An aspartate on one helix of the DUF86 domain-containing protein stands at the edge of a patch of leucine, isoleucine and valine side chains, where it accepts hydrogen bonds from the CDR3 backbone of a 125-residue nanobody. All structures and outcomes described here are model predictions, and none has been measured.

Target sequence: MSDKNPIIFLEHIIESIECIDEYLGGVSLAEFKSDKKTHDAVIRQLEIIGEAVKNLPEELRVKYTDLPWKEMAGLRDILIHHYFGVDLELTYEVVINDLKPIKEKIAVILNQLRSQ

Starting nanobody: QVQLQESGGGLVQAGGSLRLSCAASGRTGSIGYMGWFRQAPGKEREFVATIIFSGDKIYYTDSVKGRFTISRDNAKNTVYLQMNSLKPDDTAVYYCAARAGSDTGVLGIFSMDYWGQGTQVTVSS

Numbering runs sequentially along each chain and follows no antibody scheme. The aspartate is target D98, and its partners are binder V106 and L107. Together with binder F110, these cover the target's L75, I78, L90 and V94. Binder F47 and Y59 also rest on target L90, while binder K65 forms a salt bridge with target E89. All mutations are in the binder, and each candidate is compared with the working design, the best one so far.

The first candidate carries R99V/I109M/F110Y in CDR3. R99 has no persistent target contact, I109 grazes target L90, and F110 lies against target I78 and L90. The set is predicted to be strongly affinity-reducing. No reliable pose emerges, so the cause is uncertain, although a tyrosine hydroxyl may be poorly accommodated among aliphatic side chains.

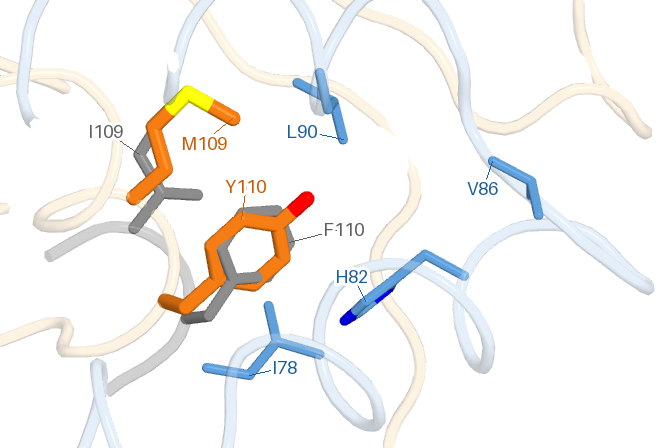
F110Y and I109M near target I78, H82, V86 and L90, with old side chains gray, new ones orange and target residues blue. Each close-up shows one of several predicted models, with close polar atoms joined by dashes; the description keeps to bonds found in a majority of the models.

G105A/F110Y repeats the tyrosine and adds a methyl group to a glycine that only brushes target D98. In the model, the pair likely disfavors complex formation. The binder again cannot be placed with confidence. The shared F110Y comes under suspicion, but neither candidate isolates it.

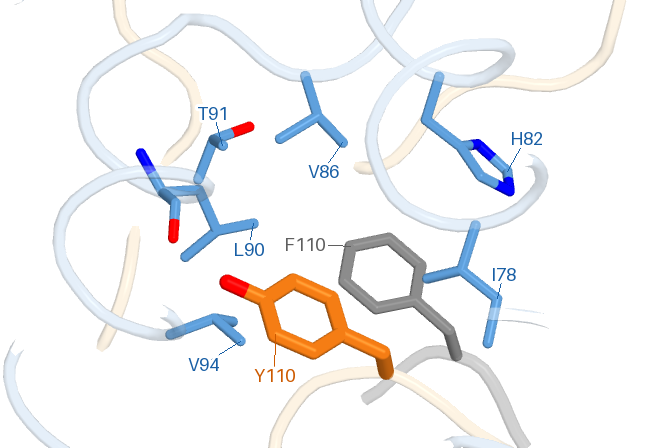
F110Y, with the variant laid onto the earlier pose, near target I78, L90, T91 and V94.

In Y59H/T104H/L107F, the original Y59 of CDR2 touches target L90, T104 skims target D98, and L107 nestles among target E71, L75 and V94. For predicted binding, the combination is harmful. There is no dependable pose to inspect; a rigid phenyl ring may fit poorly in the leucine's space, but either histidine could also contribute.

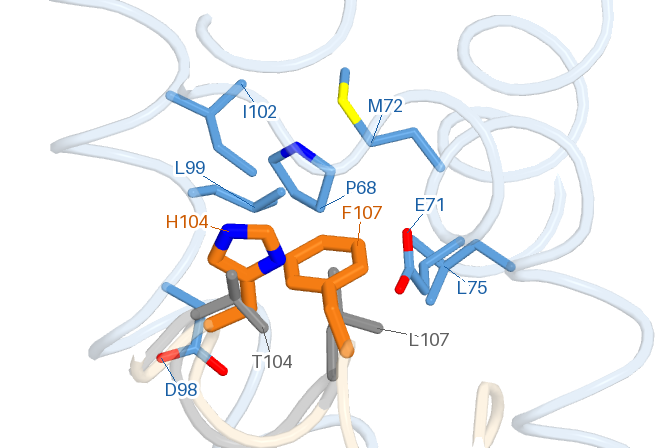
L107F and T104H near target P68, E71, L75, D98 and I102.

G105Y places a large aromatic side chain on the glycine beside target D98. Introducing it is expected to raise binding greatly. The ring packs against target P68, D98 and I102, and the tyrosine hydrogen-bonds to target K105 and the backbone of target D66. Elsewhere, binder R99 gains a salt bridge with target E71, and V106 reaches target N97. Tyrosine probably suits this site because it covers unused nonpolar surface while presenting a hydroxyl to the polar rim. This becomes the working design.

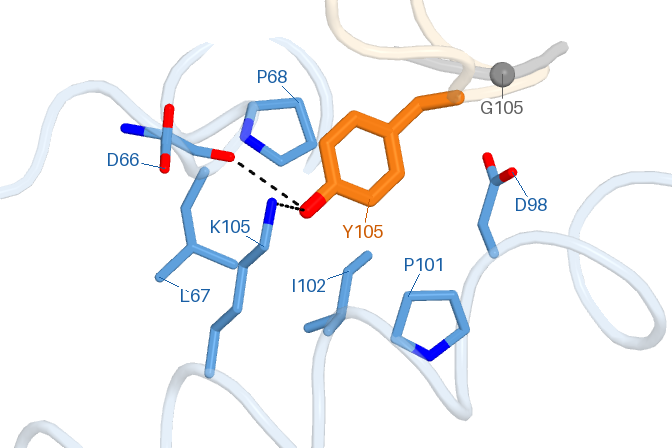
G105Y among target D66, P68, D98, I102 and K105.

Y59D/L107F alters a tyrosine now resting on target E93 and the leucine lodged among target E71, L75 and V94. The pair tends to worsen modelled binding severely. No trustworthy pose results. An aspartate near target E93 could be repelled, and the phenylalanine may again be the wrong shape.

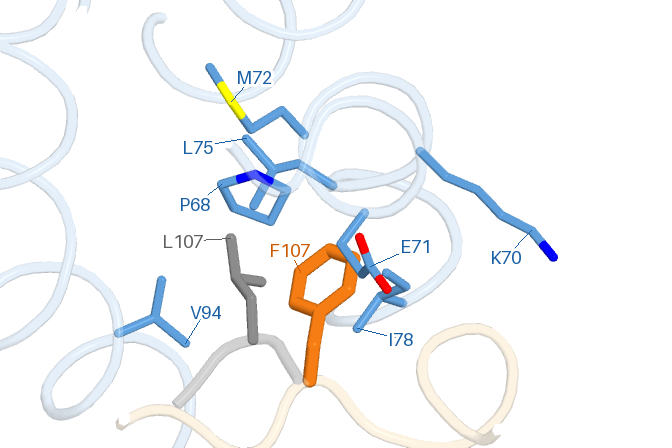
L107F, with the variant laid onto the earlier pose, near target E71, M72, L75 and V94.

V106H/L107S/F110V changes the hydrophobic center of CDR3. V106 touches target V94, N97 and D98, L107 reaches target L75, and F110 covers target I78, L79 and L90. The prediction marks the set as sharply affinity-reducing. The model finds no convincing placement, plausibly because smaller or more polar side chains leave the hydrophobic patch poorly covered.

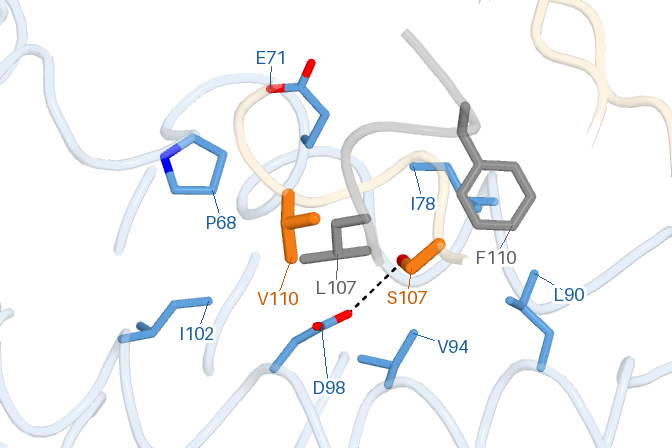
L107S and F110V near target E71, I78, L90 and V94.

Y105H/L107M/F110I replaces the tyrosine bonded to target D66 and K105, the leucine by target L75, and the phenylalanine over target I78, L79 and L90. The computed result is that it likely disfavors complex formation. M107 spreads further, adding target P68, M72 and I102, and binder D62 gains a salt bridge with target K33. However, H105 loses the tyrosine's hydrogen bonds and I110 retains only target I78. These losses appear to outweigh the gains.

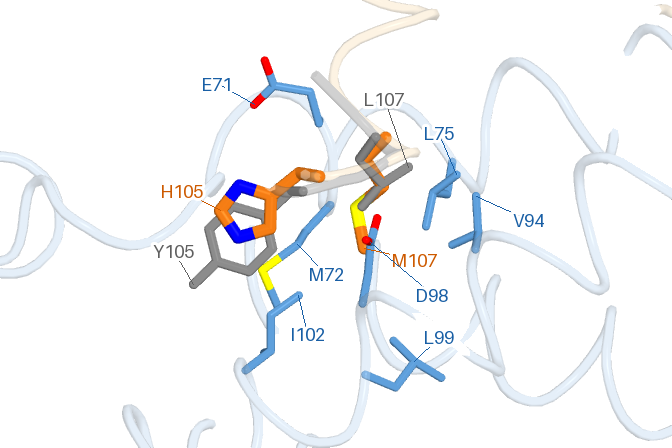
L107M and Y105H near target E71, M72, L75, D98 and I102.

R99K exchanges the arginine paired with target E71 for another long, positive residue. For predicted binding, the change is inconsequential. K99 makes no lasting target contact, which suggests that the salt bridge contributes little. The working design keeps arginine.

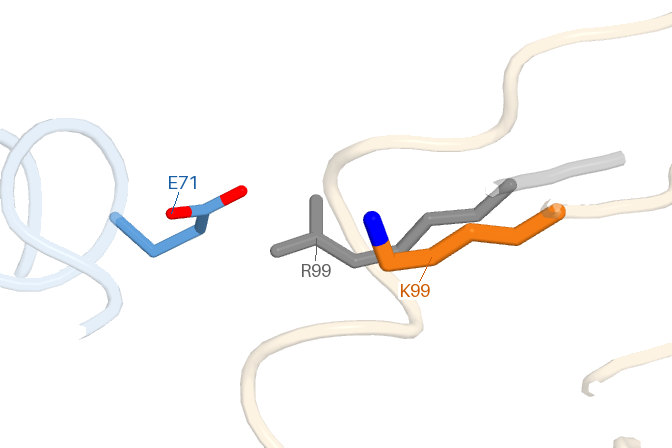
R99K beside target E71.

R99G removes that side chain, the partner of target E71, altogether. Introducing it is expected to lower binding greatly. No credible pose remains. Since lysine is tolerated without the salt bridge, a long side chain here may support the conformation of CDR3, a role that glycine, and perhaps the earlier valine, cannot fill.

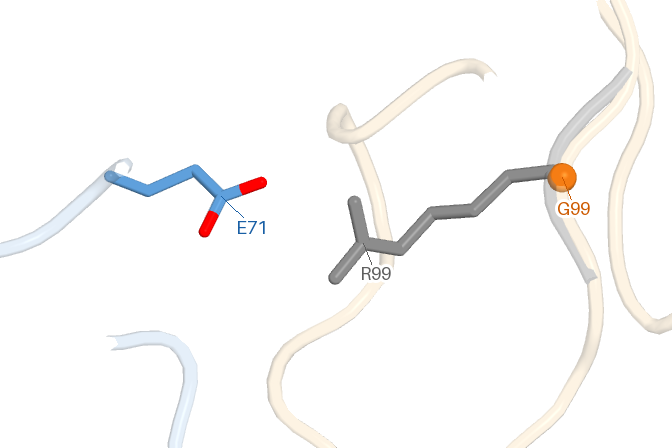
R99G, with the variant laid onto the earlier pose, beside target E71.

F53V/S54V alters neighboring CDR2 residues, neither of which holds a contact with the target. The pair tends to improve modelled binding. The valines make no steady contact either, so the interface does not explain the gain. Both are carried into the working design.

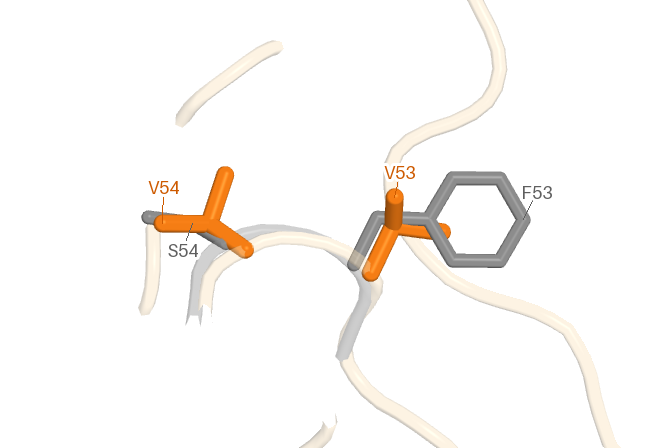
F53V and S54V, with no target residue close enough to be drawn.

Y105T/S111I replaces the tyrosine spanning target D66, P68, I102 and K105, along with a serine hydrogen-bonded to target E71. The pair is predicted to be strongly affinity-reducing. T105 reaches only target D98, and I111 lies against target K70 and E71 without the hydrogen bond. Threonine keeps a hydroxyl but is presumably too short to deliver it to the tyrosine's partners.

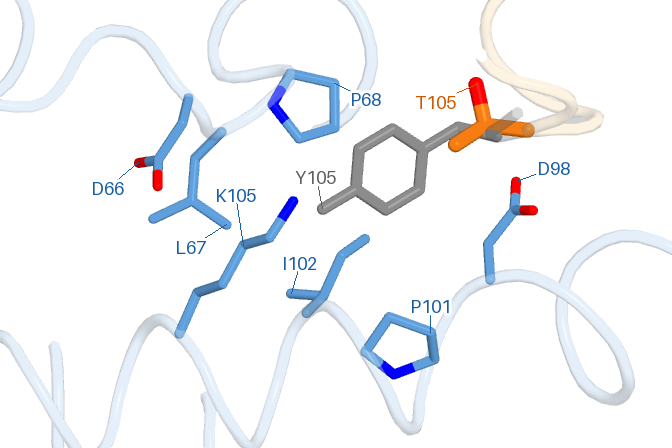
Y105T among target D66, P68, D98, I102 and K105.

In S102R/L107I/G108Y, the original S102 and G108 have no regular target contacts, while L107 sits among target E71, L75 and V94. In the model, the set likely favors complex formation. I107 keeps the leucine's contacts and adds target P68 and I78, and Y108 settles against target P68 and E71. R102 stays free of the target, and binder R99 loses its salt bridge. Broader packing is the probable benefit, though no single mutation can be credited. All three enter the working design.

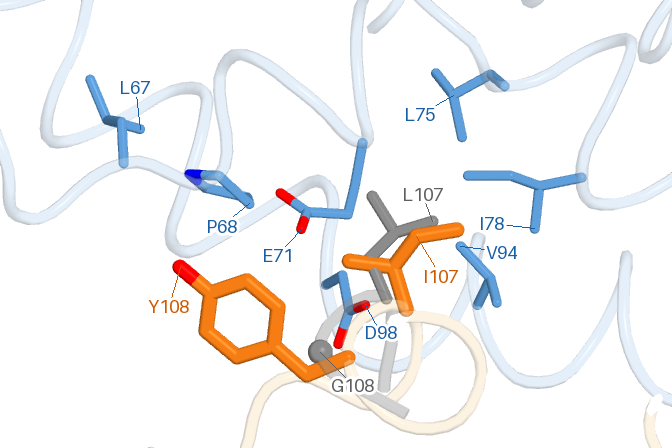
L107I and G108Y near target P68, E71, L75, I78 and V94.

Y105G/I107L/Y108L restores the starting residues at 105 and 107 and substitutes leucine at 108; all three outgoing side chains touch target P68. For predicted binding, this is very harmful. G105 merely grazes target D98, L107 gains target M72 but gives up P68 and I78, and L108 keeps only target P68. Given the effect of G105Y alone, losing that tyrosine probably explains much of the decline.

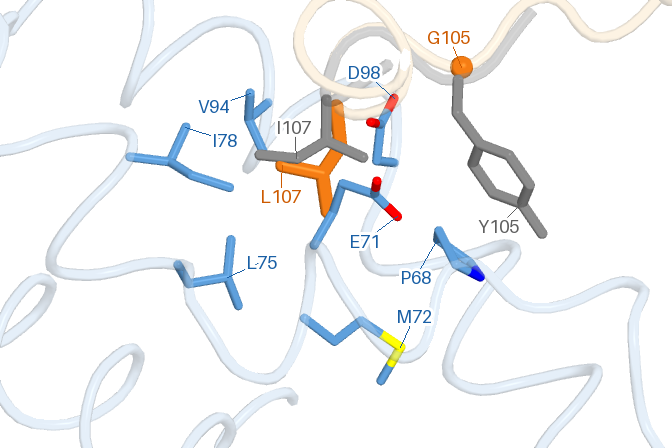
I107L and Y105G near target P68, M72, L75, I78 and D98.

I107H changes only the isoleucine enclosed by target P68, E71, L75, I78 and V94. Introducing it is expected to lower binding substantially. The pose shifts, and H107 touches just target V94 and D98, without the backbone hydrogen bond. Binder Y105 loses its bond to target D66, and F110 leaves target L90. A polar ring seems ill suited to this largely aliphatic pocket, and the disturbance spreads along the loop.

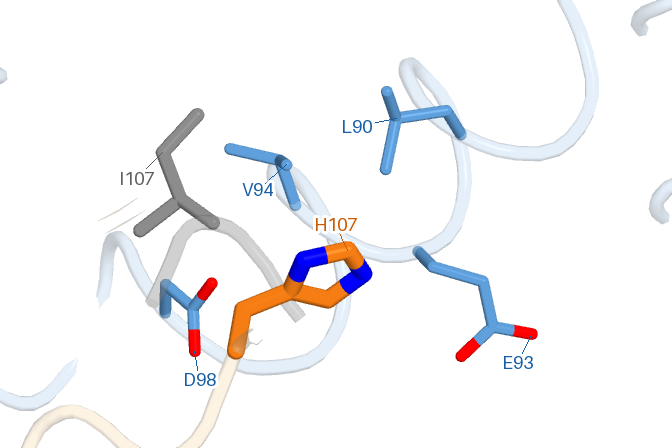
I107H, with the old binder laid onto the new pose, near target L90, E93, V94 and D98.

Y105W/F110Q/S111R replaces the tyrosine bonded to target D66 and K105, the phenylalanine on target I78, L79 and L90, and the serine bonded to target E71. The set tends to worsen modelled binding markedly. W105 packs broadly but forms neither of the tyrosine's hydrogen bonds, and Q110 retains only target L90. R111 pairs with target E71 yet approaches the like-charged target K70. Binder F47 and Y59 leave target L90 as I109 arrives. Added bulk and a salt bridge apparently cannot replace the lost interactions.

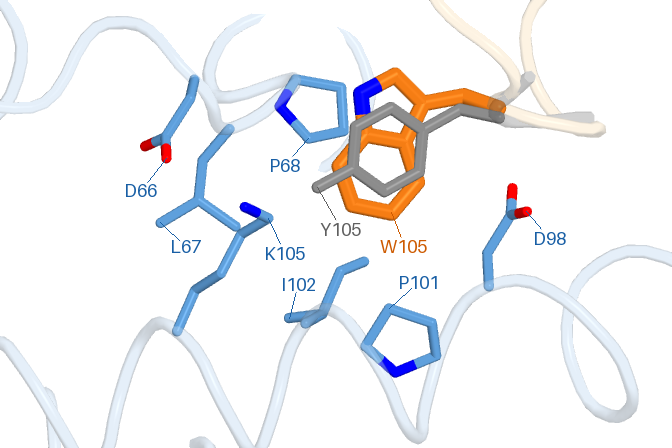
Y105W among target D66, P68, P101, I102 and K105.

R99K/Y108W alters an arginine that now only brushes target E71 and the tyrosine lying on target P68 and E71. The prediction marks the pair as affinity-reducing. K99 has no stable contact, whereas W108 keeps the packing and adds a hydrogen bond to target E71. Binder D103 gains a salt bridge with target K105, but F47 loses target L90. The earlier neutrality of R99K points tentatively to the tryptophan, although the contacts give no clear explanation.

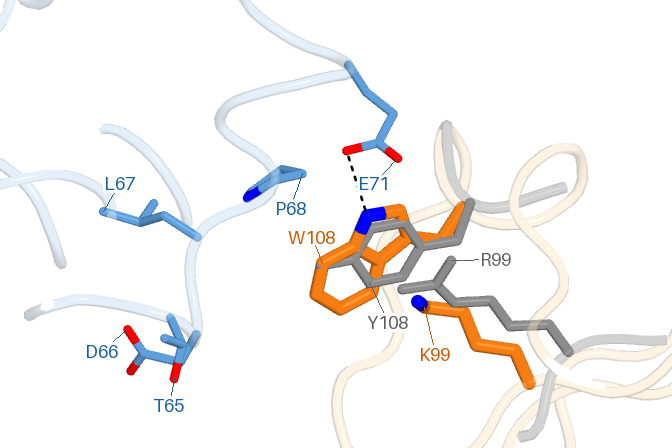
Y108W and R99K near target D66, P68 and E71.

T104P/V106T changes a threonine in slight contact with target D98 and a valine that packs against target E93, V94 and N97 while its backbone bonds to D98. In the model, the pair likely disfavors complex formation, by a wide margin. No reliable pose is obtained. Proline may distort the loop, and threonine puts a hydroxyl where valine offers a methyl group.

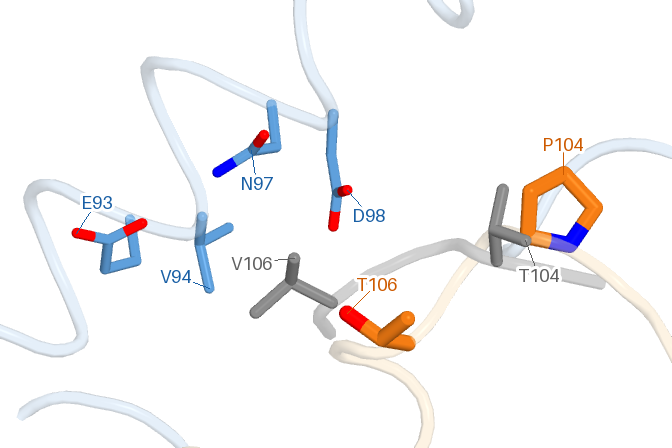
V106T and T104P, with the variant laid onto the earlier pose, near target E93, V94, N97 and D98.

The best design overall is therefore F53V/S54V/S102R/G105Y/L107I/G108Y. It is predicted to bind far better than the starting nanobody, with a confidently modelled interface.

Final nanobody: QVQLQESGGGLVQAGGSLRLSCAASGRTGSIGYMGWFRQAPGKEREFVATIIVVGDKIYYTDSVKGRFTISRDNAKNTVYLQMNSLKPDDTAVYYCAARAGRDTYVIYIFSMDYWGQGTQVTVSS

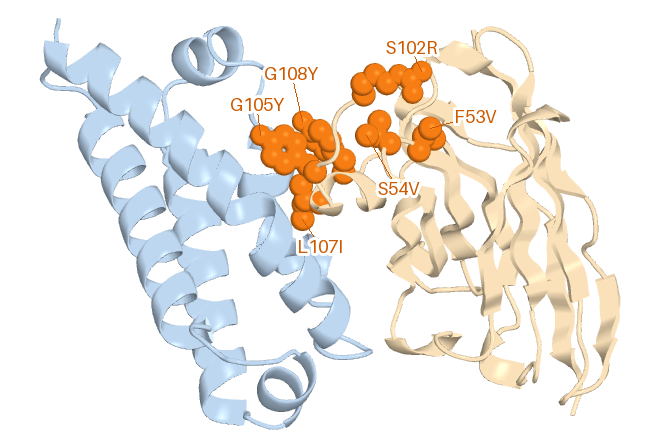
The whole final complex, with the target pale blue, the binder pale orange and side chains that differ from the start as orange spheres.

Against this target, the predictions favor a CDR3 that presents the backbone of binder positions 106 and 107 to target D98 and covers the surrounding nonpolar surface. The clearest preference is for tyrosine at binder 105, whose ring lies on target P68 and I102 and whose hydroxyl can reach the polar rim. Binder 107 is best served by a branched aliphatic residue in the pocket at target L75 and V94. On evidence from combined mutations, the predictions also favor valine at 106, tyrosine at 108, phenylalanine at 110 over target I78, L79 and L90, and serine at 111 beside target E71. Binder F47, Y59 and K65 complete the interface around target E89, L90 and E93.

The predictions disfavor histidine at binder 107 and glycine at 99, where a long, positive side chain serves even without a salt bridge. Less directly, they argue against short residues at 105, phenylalanine at 107, polar substitutions at 106 or 110, and trading established packing for additional charge pairs.